# Mutating a Nanobody Against a Helical Surface of a GTP-Binding Protein

The binder, a nanobody, covers a surface formed by two helical stretches of a GTP-binding protein from Pseudomonadota. Acidic and basic side chains lie there among a few leucines.

Target sequence: MNVDHHDLHHEFPEYAEAIHGLKISSKHFARLFDEYHALTSKVEALEDNGSPVADTELEGMKKQRLKLKDELYAMLKAGKA

Starting binder: DVQLVESGGGLVQAGGSLRVSCAASGRTFLLRAMGWFRQAPGKEREFVAAIYLILDDTYYADSVKGRFTISRDSAKNTVYLQMNSLKPEDTAVYYCAASTSVNSDPLDSESNYSYWGQGTQVTVSS

Co-folded model of the target and the binder:
Amino acid sequence: MNVDHHDLHHEFPEYAEAIHGLKISSKHFARLFDEYHALTSKVEALEDNGSPVADTELEGMKKQRLKLKDELYAMLKAGKA
Amino acid sequence: DVQLVESGGGLVQAGGSLRVSCAASGRTFLLRAMGWFRQAPGKEREFVAAIYLILDDTYYADSVKGRFTISRDSAKNTVYLQMNSLKPEDTAVYYCAASTSVNSDPLDSESNYSYWGQGTQVTVSS
Repeated sequence: MNVDHHDLHHEFPEYAEAIHGLKISSKHFARLFDEYHALTSKVEALEDNGSPVADTELEGMKKQRLKLKDELYAMLKAGKA
Repeated sequence: DVQLVESGGGLVQAGGSLRVSCAASGRTFLLRAMGWFRQAPGKEREFVAAIYLILDDTYYADSVKGRFTISRDSAKNTVYLQMNSLKPEDTAVYYCAASTSVNSDPLDSESNYSYWGQGTQVTVSS
């Protein structure tokens, strides 16, 4: 049970080349990529440490992370079309 | 379901400093970016500064770089614009704006922002 399921390369292994290419060619993609991973790190830290952050705040962060993932996927799919 | 309230505007002498604030309330966890725009009488509203709320990096219009600083207090859902070395040309109504997405980079277009405050007047006398 040591697999990190929230890393973008893990989430979309079939898009590894597209991820690399878009990070270089698109400032927008590069920003979304960095935001996704920063937010993922914050969520994982809060879950691991049992932070007193309210459950609704954590669920809001998870919803935002999912929105970022969907935006990244749309760009990856369009890039491979 | 997000409200923005500006405060801290006023009259200040040229060369002086002023700090305006924008308090966000409601479903603030949806916000991805916040920024400041300004509109002088008879002019179009123009971009001033923005901050990305996840990475905390900042963006400035060329006319204010080195003089204005945008910052935030995440515990209070408040964004600040510290304005130093003020000039008469900085006289305007300053609007706070917020976005639930970042559709383009940089965040200098009004179309990137879904929520707006009512504005606070800043007047710089010569």

All structures and binding outcomes here are computed rather than measured. Residues are numbered sequentially along each chain, not by an antibody scheme.

At the start, the binder's CDR1 lies against target Gly60 and Gln64, and its Arg32 forms salt bridges with target Glu35 and Glu71. CDR2 covers target Arg31, Asp34, Glu35 and Leu39, while CDR3 reaches target His28, Arg31 and Lys67. Each mutant is made from, and compared with, the best design so far, called the incumbent.

## 1. Y52R and D105W

Together, Y52R and D105W amount to a large predicted loss in binding. In the incumbent, Tyr52 of CDR2 packs against target Arg31, and Asp105 of CDR3 forms a salt bridge with it. The mutant has no reliable pose. Putting a positive charge beside that arginine while removing a negative partner is a plausible cause, though the two effects cannot be separated.

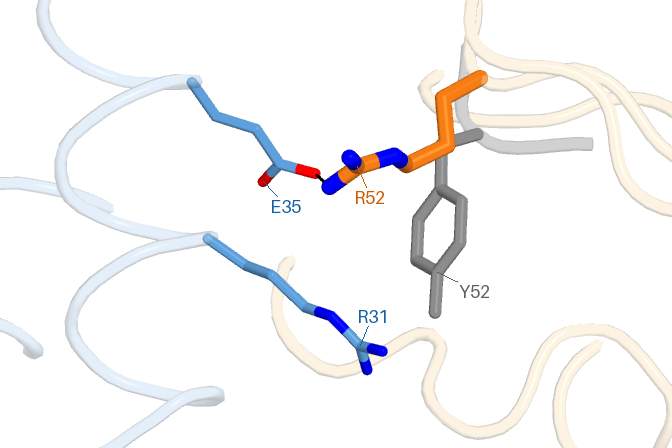
Y52R beside target Arg31 and Glu35, with the old side chain gray, the new one orange and target residues blue. Dashes in these pictures mark polar contacts in a single prediction; only those that persist from model to model count as bonds in the text.

## 2. R32L, I54L and L55Q

Grafting R32L, I54L and L55Q onto the incumbent greatly loosens its predicted grip. Leucine cannot reproduce the salt bridges of binder Arg32. In CDR2, Ile54 rests on target Glu35, Leu39 and Gln64, and Leu55 on target Asp34 and Glu35. The mutant thus alters three side chains around Glu35 at once, and no convincing complex emerges.

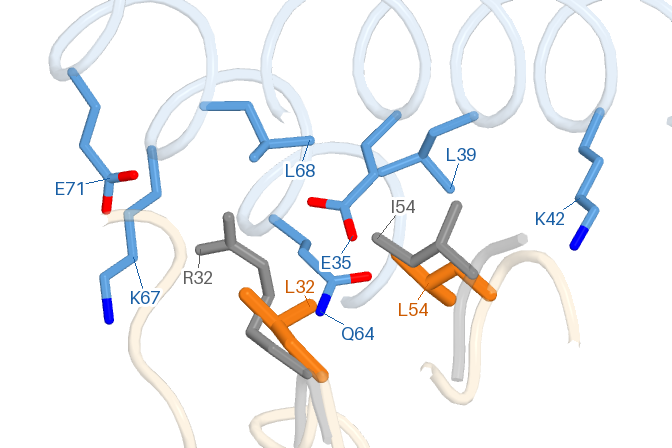
I54L and R32L laid onto the incumbent's pose, near target Glu35, Leu39, Gln64 and Glu71.

## 3. F29W, L30N and Y52T

F29W, L30N and Y52T probably make no real difference to predicted affinity. In CDR1, Trp29 extends the phenylalanine's contact with target Gly60 to Lys63 and Gln64. Asn30 hydrogen-bonds to target Lys67, where leucine only grazed Gln64. Thr52, however, loses the tyrosine's packing against target Arg31. Gains and losses may cancel, and the incumbent stays.

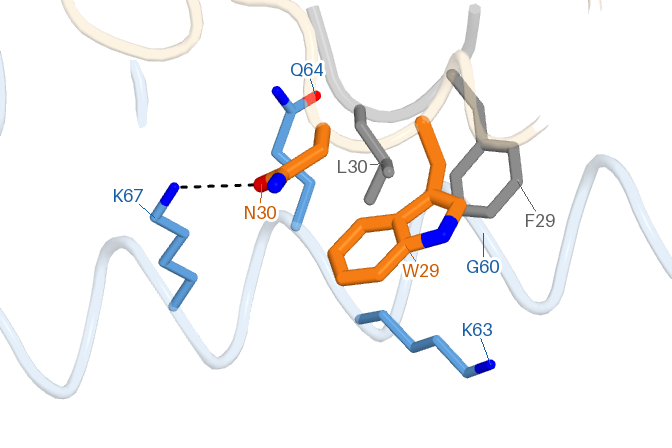
F29W and L30N beside target Gly60, Lys63, Gln64 and Lys67.

## 4. L31Y

After L31Y, the binder shows about the same predicted affinity as the incumbent. Leucine and tyrosine at this CDR1 position both make a backbone hydrogen bond to target Gln64. A contact through the main chain can survive a new side chain, which probably explains the tolerance. The mutation is not kept.

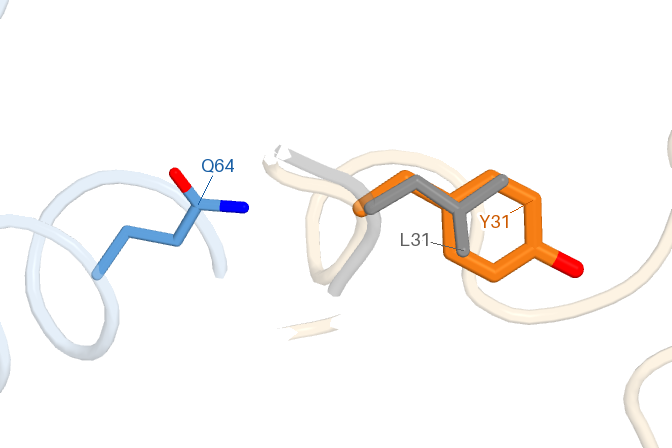
L31Y beside target Gln64.

## 5. L55R and T100R

Carrying L55R and T100R, the binder is severely impaired in predicted binding and has no dependable pose. Arginine at 55 might seem suited to target Asp34 and Glu35, which the leucine packs against, but target Arg31 is also near. Thr100 in CDR3 makes a backbone hydrogen bond to target Lys67. Either new arginine could therefore meet a like charge.

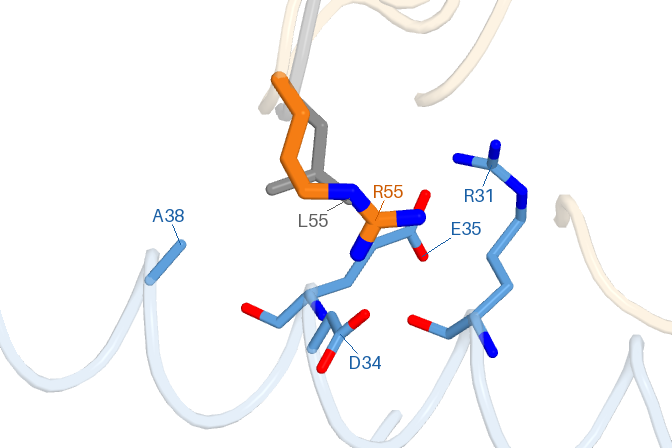
L55R laid onto the incumbent's pose, near target Arg31, Asp34, Glu35 and Ala38.

## 6. I54A

I54A alone is a large loss for predicted binding, and the mutant cannot be placed with confidence. Binder Ile54 bridges the two helical stretches, touching target Glu35 and Leu39 on one and Gln64 on the other. Alanine could in principle keep the backbone hydrogen bond to target Lys42, so the missing nonpolar bulk is the likelier cause.

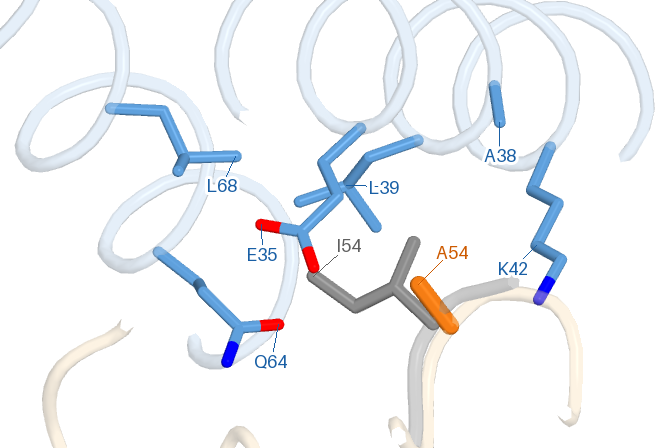
I54A laid onto the incumbent's pose, near target Glu35, Leu39, Lys42 and Gln64.

## 7. L55E and S101Q

Adding L55E and S101Q sharply weakens the modelled grip, leaving no trustworthy pose. Ser101 of CDR3 only brushes target Lys67 and Glu71, whereas binder Leu55 lies against target Asp34 and Glu35. A glutamate there would crowd like charges together, making L55E the more obvious suspect, although it is not tested alone.

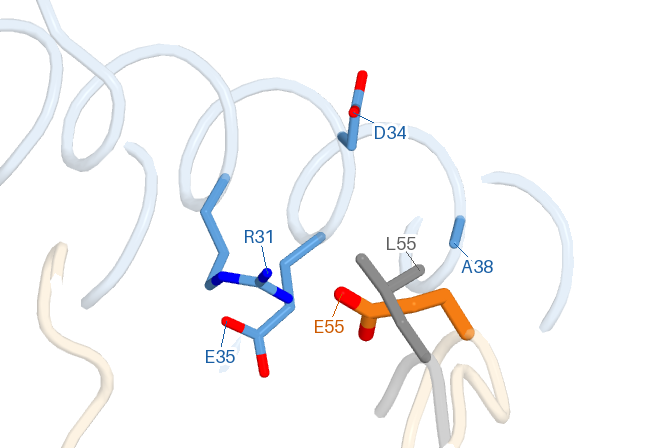
L55E beside target Arg31, Asp34, Glu35 and Ala38.

## 8. I54S and N103L

For I54S with N103L, the prediction is a steep fall in affinity. Asn103 of CDR3 scarcely meets target His28. Serine at 54, like alanine, is too short to replace the isoleucine's packing on target Glu35, Leu39 and Gln64. That could account for the lack of a credible pose, so little is learned about Leu103.

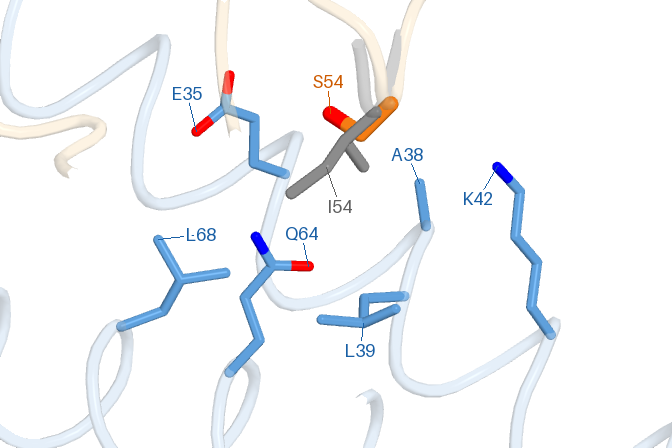
I54S laid onto the incumbent's pose, near target Glu35, Leu39, Lys42 and Gln64.

## 9. N103E

After N103E, the binder shows a gain in predicted affinity. The longer glutamate packs against target His28, which the asparagine only grazed. Extra reach may be the benefit, since no salt bridge appears. This mutant becomes the incumbent.

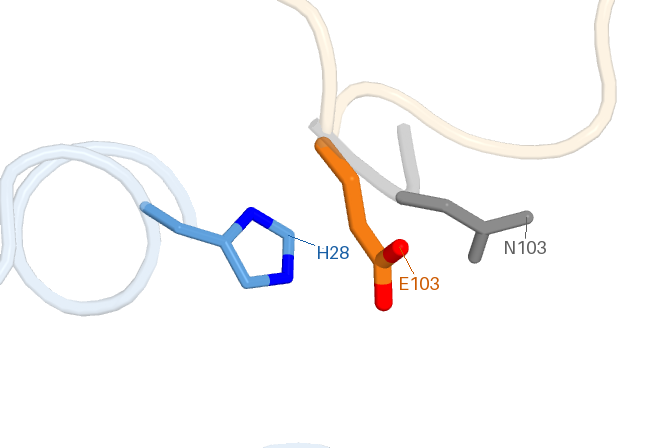
N103E beside target His28.

## 10. I54L and L55Y

With I54L and L55Y, the binder is much poorer in predicted binding and finds no secure pose. In the incumbent, Ile54 packs on target Glu35 and Gln64, and Leu55 on target Asp34 and Glu35. Leucine keeps the size of isoleucine but moves its branch, while tyrosine adds a large ring. The pair may simply have the wrong shape for the helix.

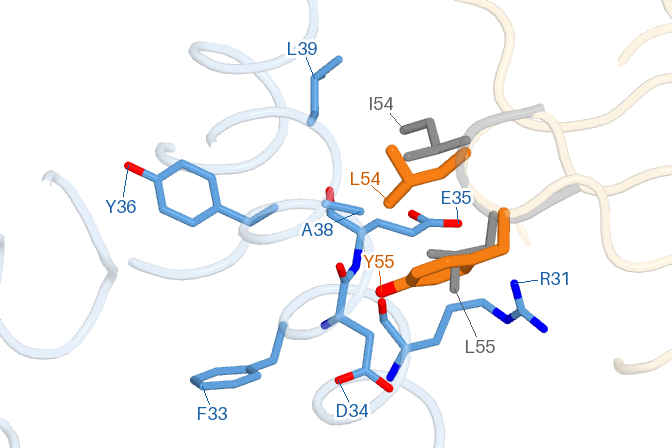
L55Y and I54L laid onto the incumbent's pose, near target Asp34, Glu35, Ala38 and Leu39.

## 11. F29Y, R32K and L55W

F29Y, R32K and L55W add up to a large predicted loss, with no well-defined complex. Binder Phe29, packed on target Gly60 and Lys63, gains only a hydroxyl. Lysine keeps the charge of binder Arg32 but lacks the forked tip that engages target Glu35 and Glu71. Tryptophan may be too bulky against target Asp34 and Glu35. The blame cannot be assigned to any one mutation.

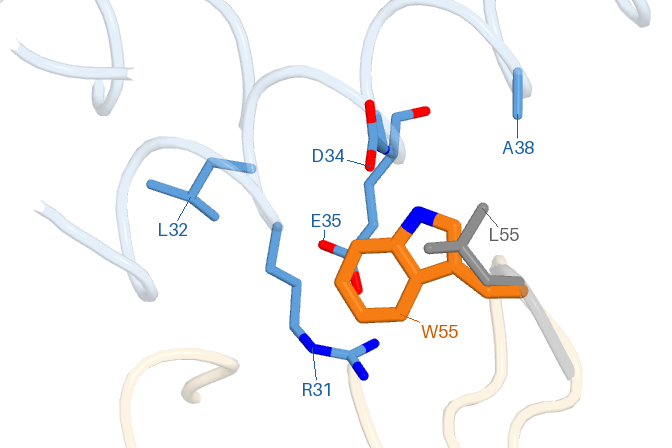
L55W laid onto the incumbent's pose, near target Arg31, Asp34, Glu35 and Ala38.

## 12. F29T and R32Y

Grafting on F29T and R32Y improves the predicted grip. Thr29 retains only a slight touch on target Gly60. Tyr32 gives up both salt bridges, but packs against target Glu35 and hydrogen-bonds to it.

The neighbors adjust too. Binder Leu30 gains a backbone hydrogen bond to target Gln64, Tyr52 gains a hydrogen bond to target Arg31, and Leu55 reaches target Ala38. Meanwhile, binder Asp57 loses its salt bridge to target Arg31, and Ile54 leaves target Gln64. The benefit may lie in this resettling. Both mutations are carried forward.

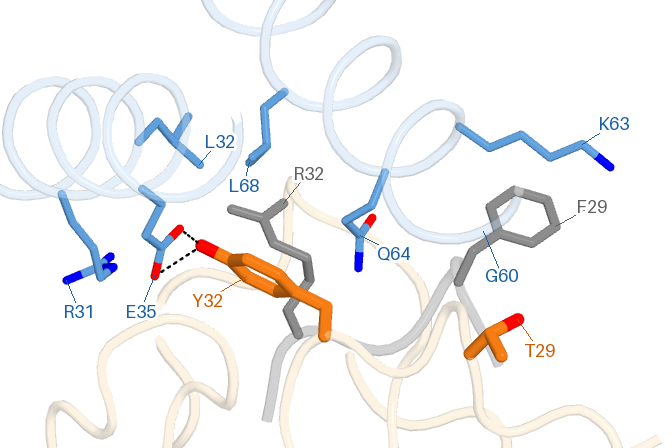
R32Y and F29T beside target Glu35, Gly60, Lys63 and Gln64.

## 13. Y32R, T100S and V102T

Y32R, T100S and V102T together give a gain in predicted affinity. The restored Arg32 forms a salt bridge with target Glu35, and Ser100 keeps the backbone hydrogen bond to target Lys67. Thr102, shaped much like valine, preserves the packing on target Lys67, Leu68 and Glu71 and adds a backbone hydrogen bond to target His28.

In CDR2, Ile54 shifts from target Leu68 back to Gln64. Asp57 regains its salt bridge to target Arg31, and Tyr59 replaces Tyr52 as a hydrogen-bond partner of that arginine. No single mutation can be credited, and all three enter the new incumbent.

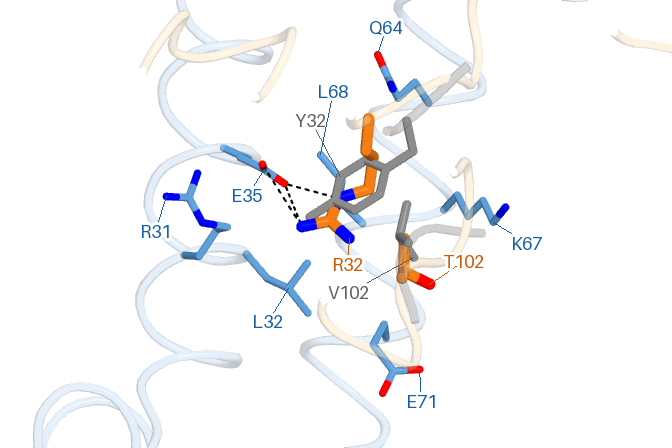
V102T and Y32R beside target Glu35, Lys67, Leu68 and Glu71.

## 14. L31D, R32N and Y52I

After L31D, R32N and Y52I, predicted affinity falls far below the incumbent's, and the pose is unresolved. Asn32 cannot form a salt bridge with target Glu35 and may be too short to reach it as tyrosine does. Asp31 adds a charge beside the backbone contact with target Gln64, and Ile52 removes the ring that packs on target Arg31. Any of these could contribute.

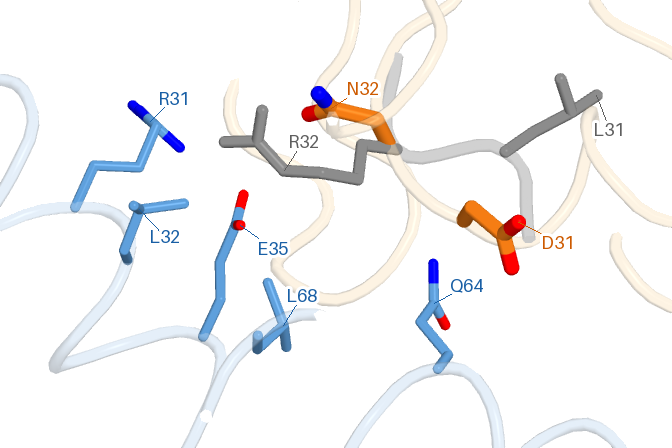
R32N and L31D laid onto the incumbent's pose, near target Glu35, Gln64 and Leu68.

## 15. S100G and S104N

Carrying S100G and S104N, the binder is greatly impaired in predicted binding. Gly100 keeps the backbone hydrogen bond to target Lys67, while Asn104 loses the serine's faint contact with target His28. More telling, binder Thr102 lifts off target Lys67 and Leu68, and binder Arg32 moves close to the like-charged Lys67. Glycine may loosen CDR3, though Asn104 could also disturb the loop.

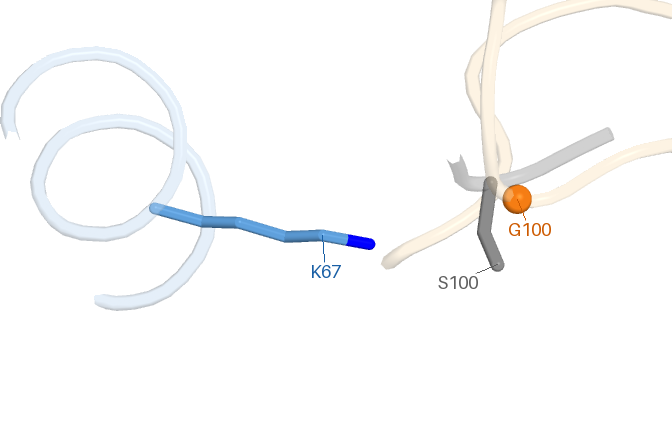
S100G beside target Lys67.

## 16. L30N and E103D

L30N with E103D is a large loss for predicted binding, and no reliable pose remains. Mutant 3 tolerated Asn30, but there the leucine it replaced hardly touched the target. Binder Leu30 now packs on target Lys63 and Gln64, so there may be more to lose. Aspartate at 103 shortens the side chain while keeping a negative charge that, in this incumbent, lies near target Glu71.

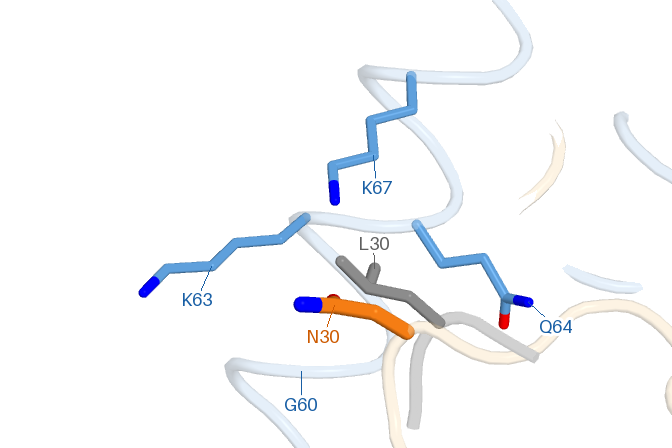
L30N beside target Gly60, Lys63, Gln64 and Lys67.

## 17. D105N

Introducing D105N greatly loosens the predicted grip. Binder Asp105 now only skims target His28 and Arg31, and asparagine makes no lasting contact. Elsewhere, binder Ile54 leaves target Gln64 and Thr29 picks up target Glu57. These small changes do not explain so large a loss. The negative charge may attract target Arg31 from a distance or help to shape CDR3.

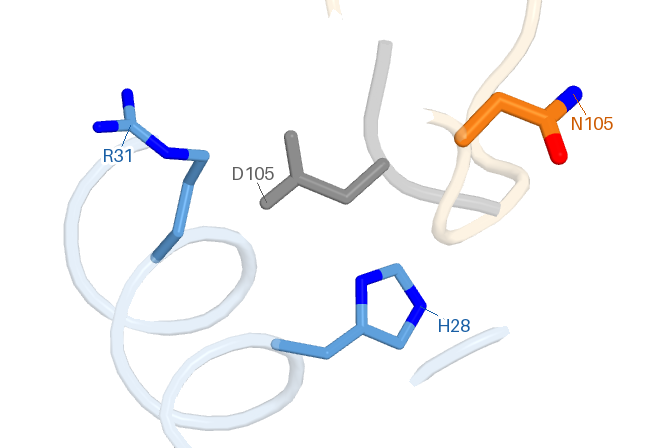
D105N beside target His28 and Arg31.

## 18. E103H

E103H probably brings no real change in predicted affinity. Histidine replaces the like-charge encounter between binder Glu103 and target Glu71 with a hydrogen bond. That looks favorable, but the contacts do not reveal why no gain follows. The incumbent stays.

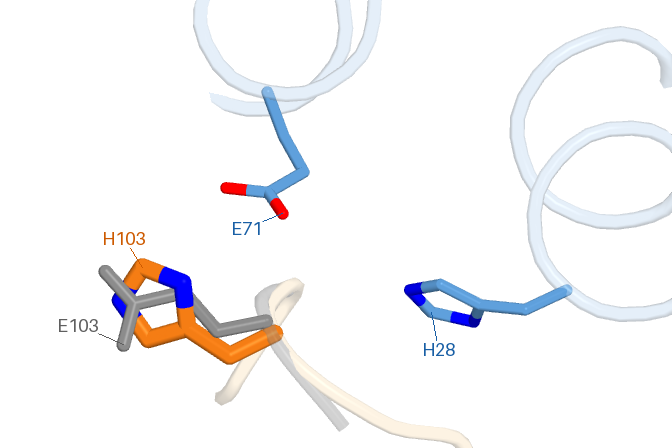
E103H beside target His28 and Glu71.

## What the Target Asks of a Binder

The best design is mutant 13, which differs from the start by F29T, T100S, V102T and N103E. Its predicted binding is far better than that of the starting nanobody, and its modelled interface is moderately confident.

Final binder: DVQLVESGGGLVQAGGSLRVSCAASGRTTLLRAMGWFRQAPGKEREFVAAIYLILDDTYYADSVKGRFTISRDSAKNTVYLQMNSLKPEDTAVYYCAASSSTESDPLDSESNYSYWGQGTQVTVSS

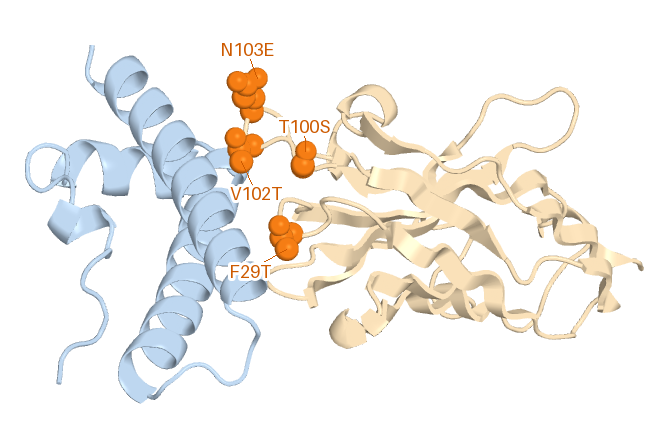
The final complex, with the target pale blue, the binder pale orange and the side chains that differ from the start as orange spheres.

The predictions favor a nonpolar core in CDR2, with binder Ile54 across target Glu35, Leu39 and Gln64, and Leu55 against target Asp34 and Glu35. Binder position 32 appears to need a long side chain that engages target Glu35, as arginine and tyrosine both do. Target Arg31 is served by binder Tyr52, Asp57 and Tyr59, and Asp105 is favored despite its slight contact.

In CDR1, the models favor keeping Leu30 against target Lys63 and Gln64, while positions 29 and 31 allow more variety. In CDR3, they favor serine or threonine at 100 beside target Lys67, a compact branched residue at 102 over target Leu68, and glutamate or histidine at 103.

The clearest changes to avoid, each predicted to be costly on its own, are trimming binder Ile54 to alanine and neutralizing Asp105 to asparagine. Polar, charged or aromatic replacements for Leu55, glycine at 100, and new arginines near target Arg31 or Lys67 also fare badly in the predictions, although always in company with other mutations.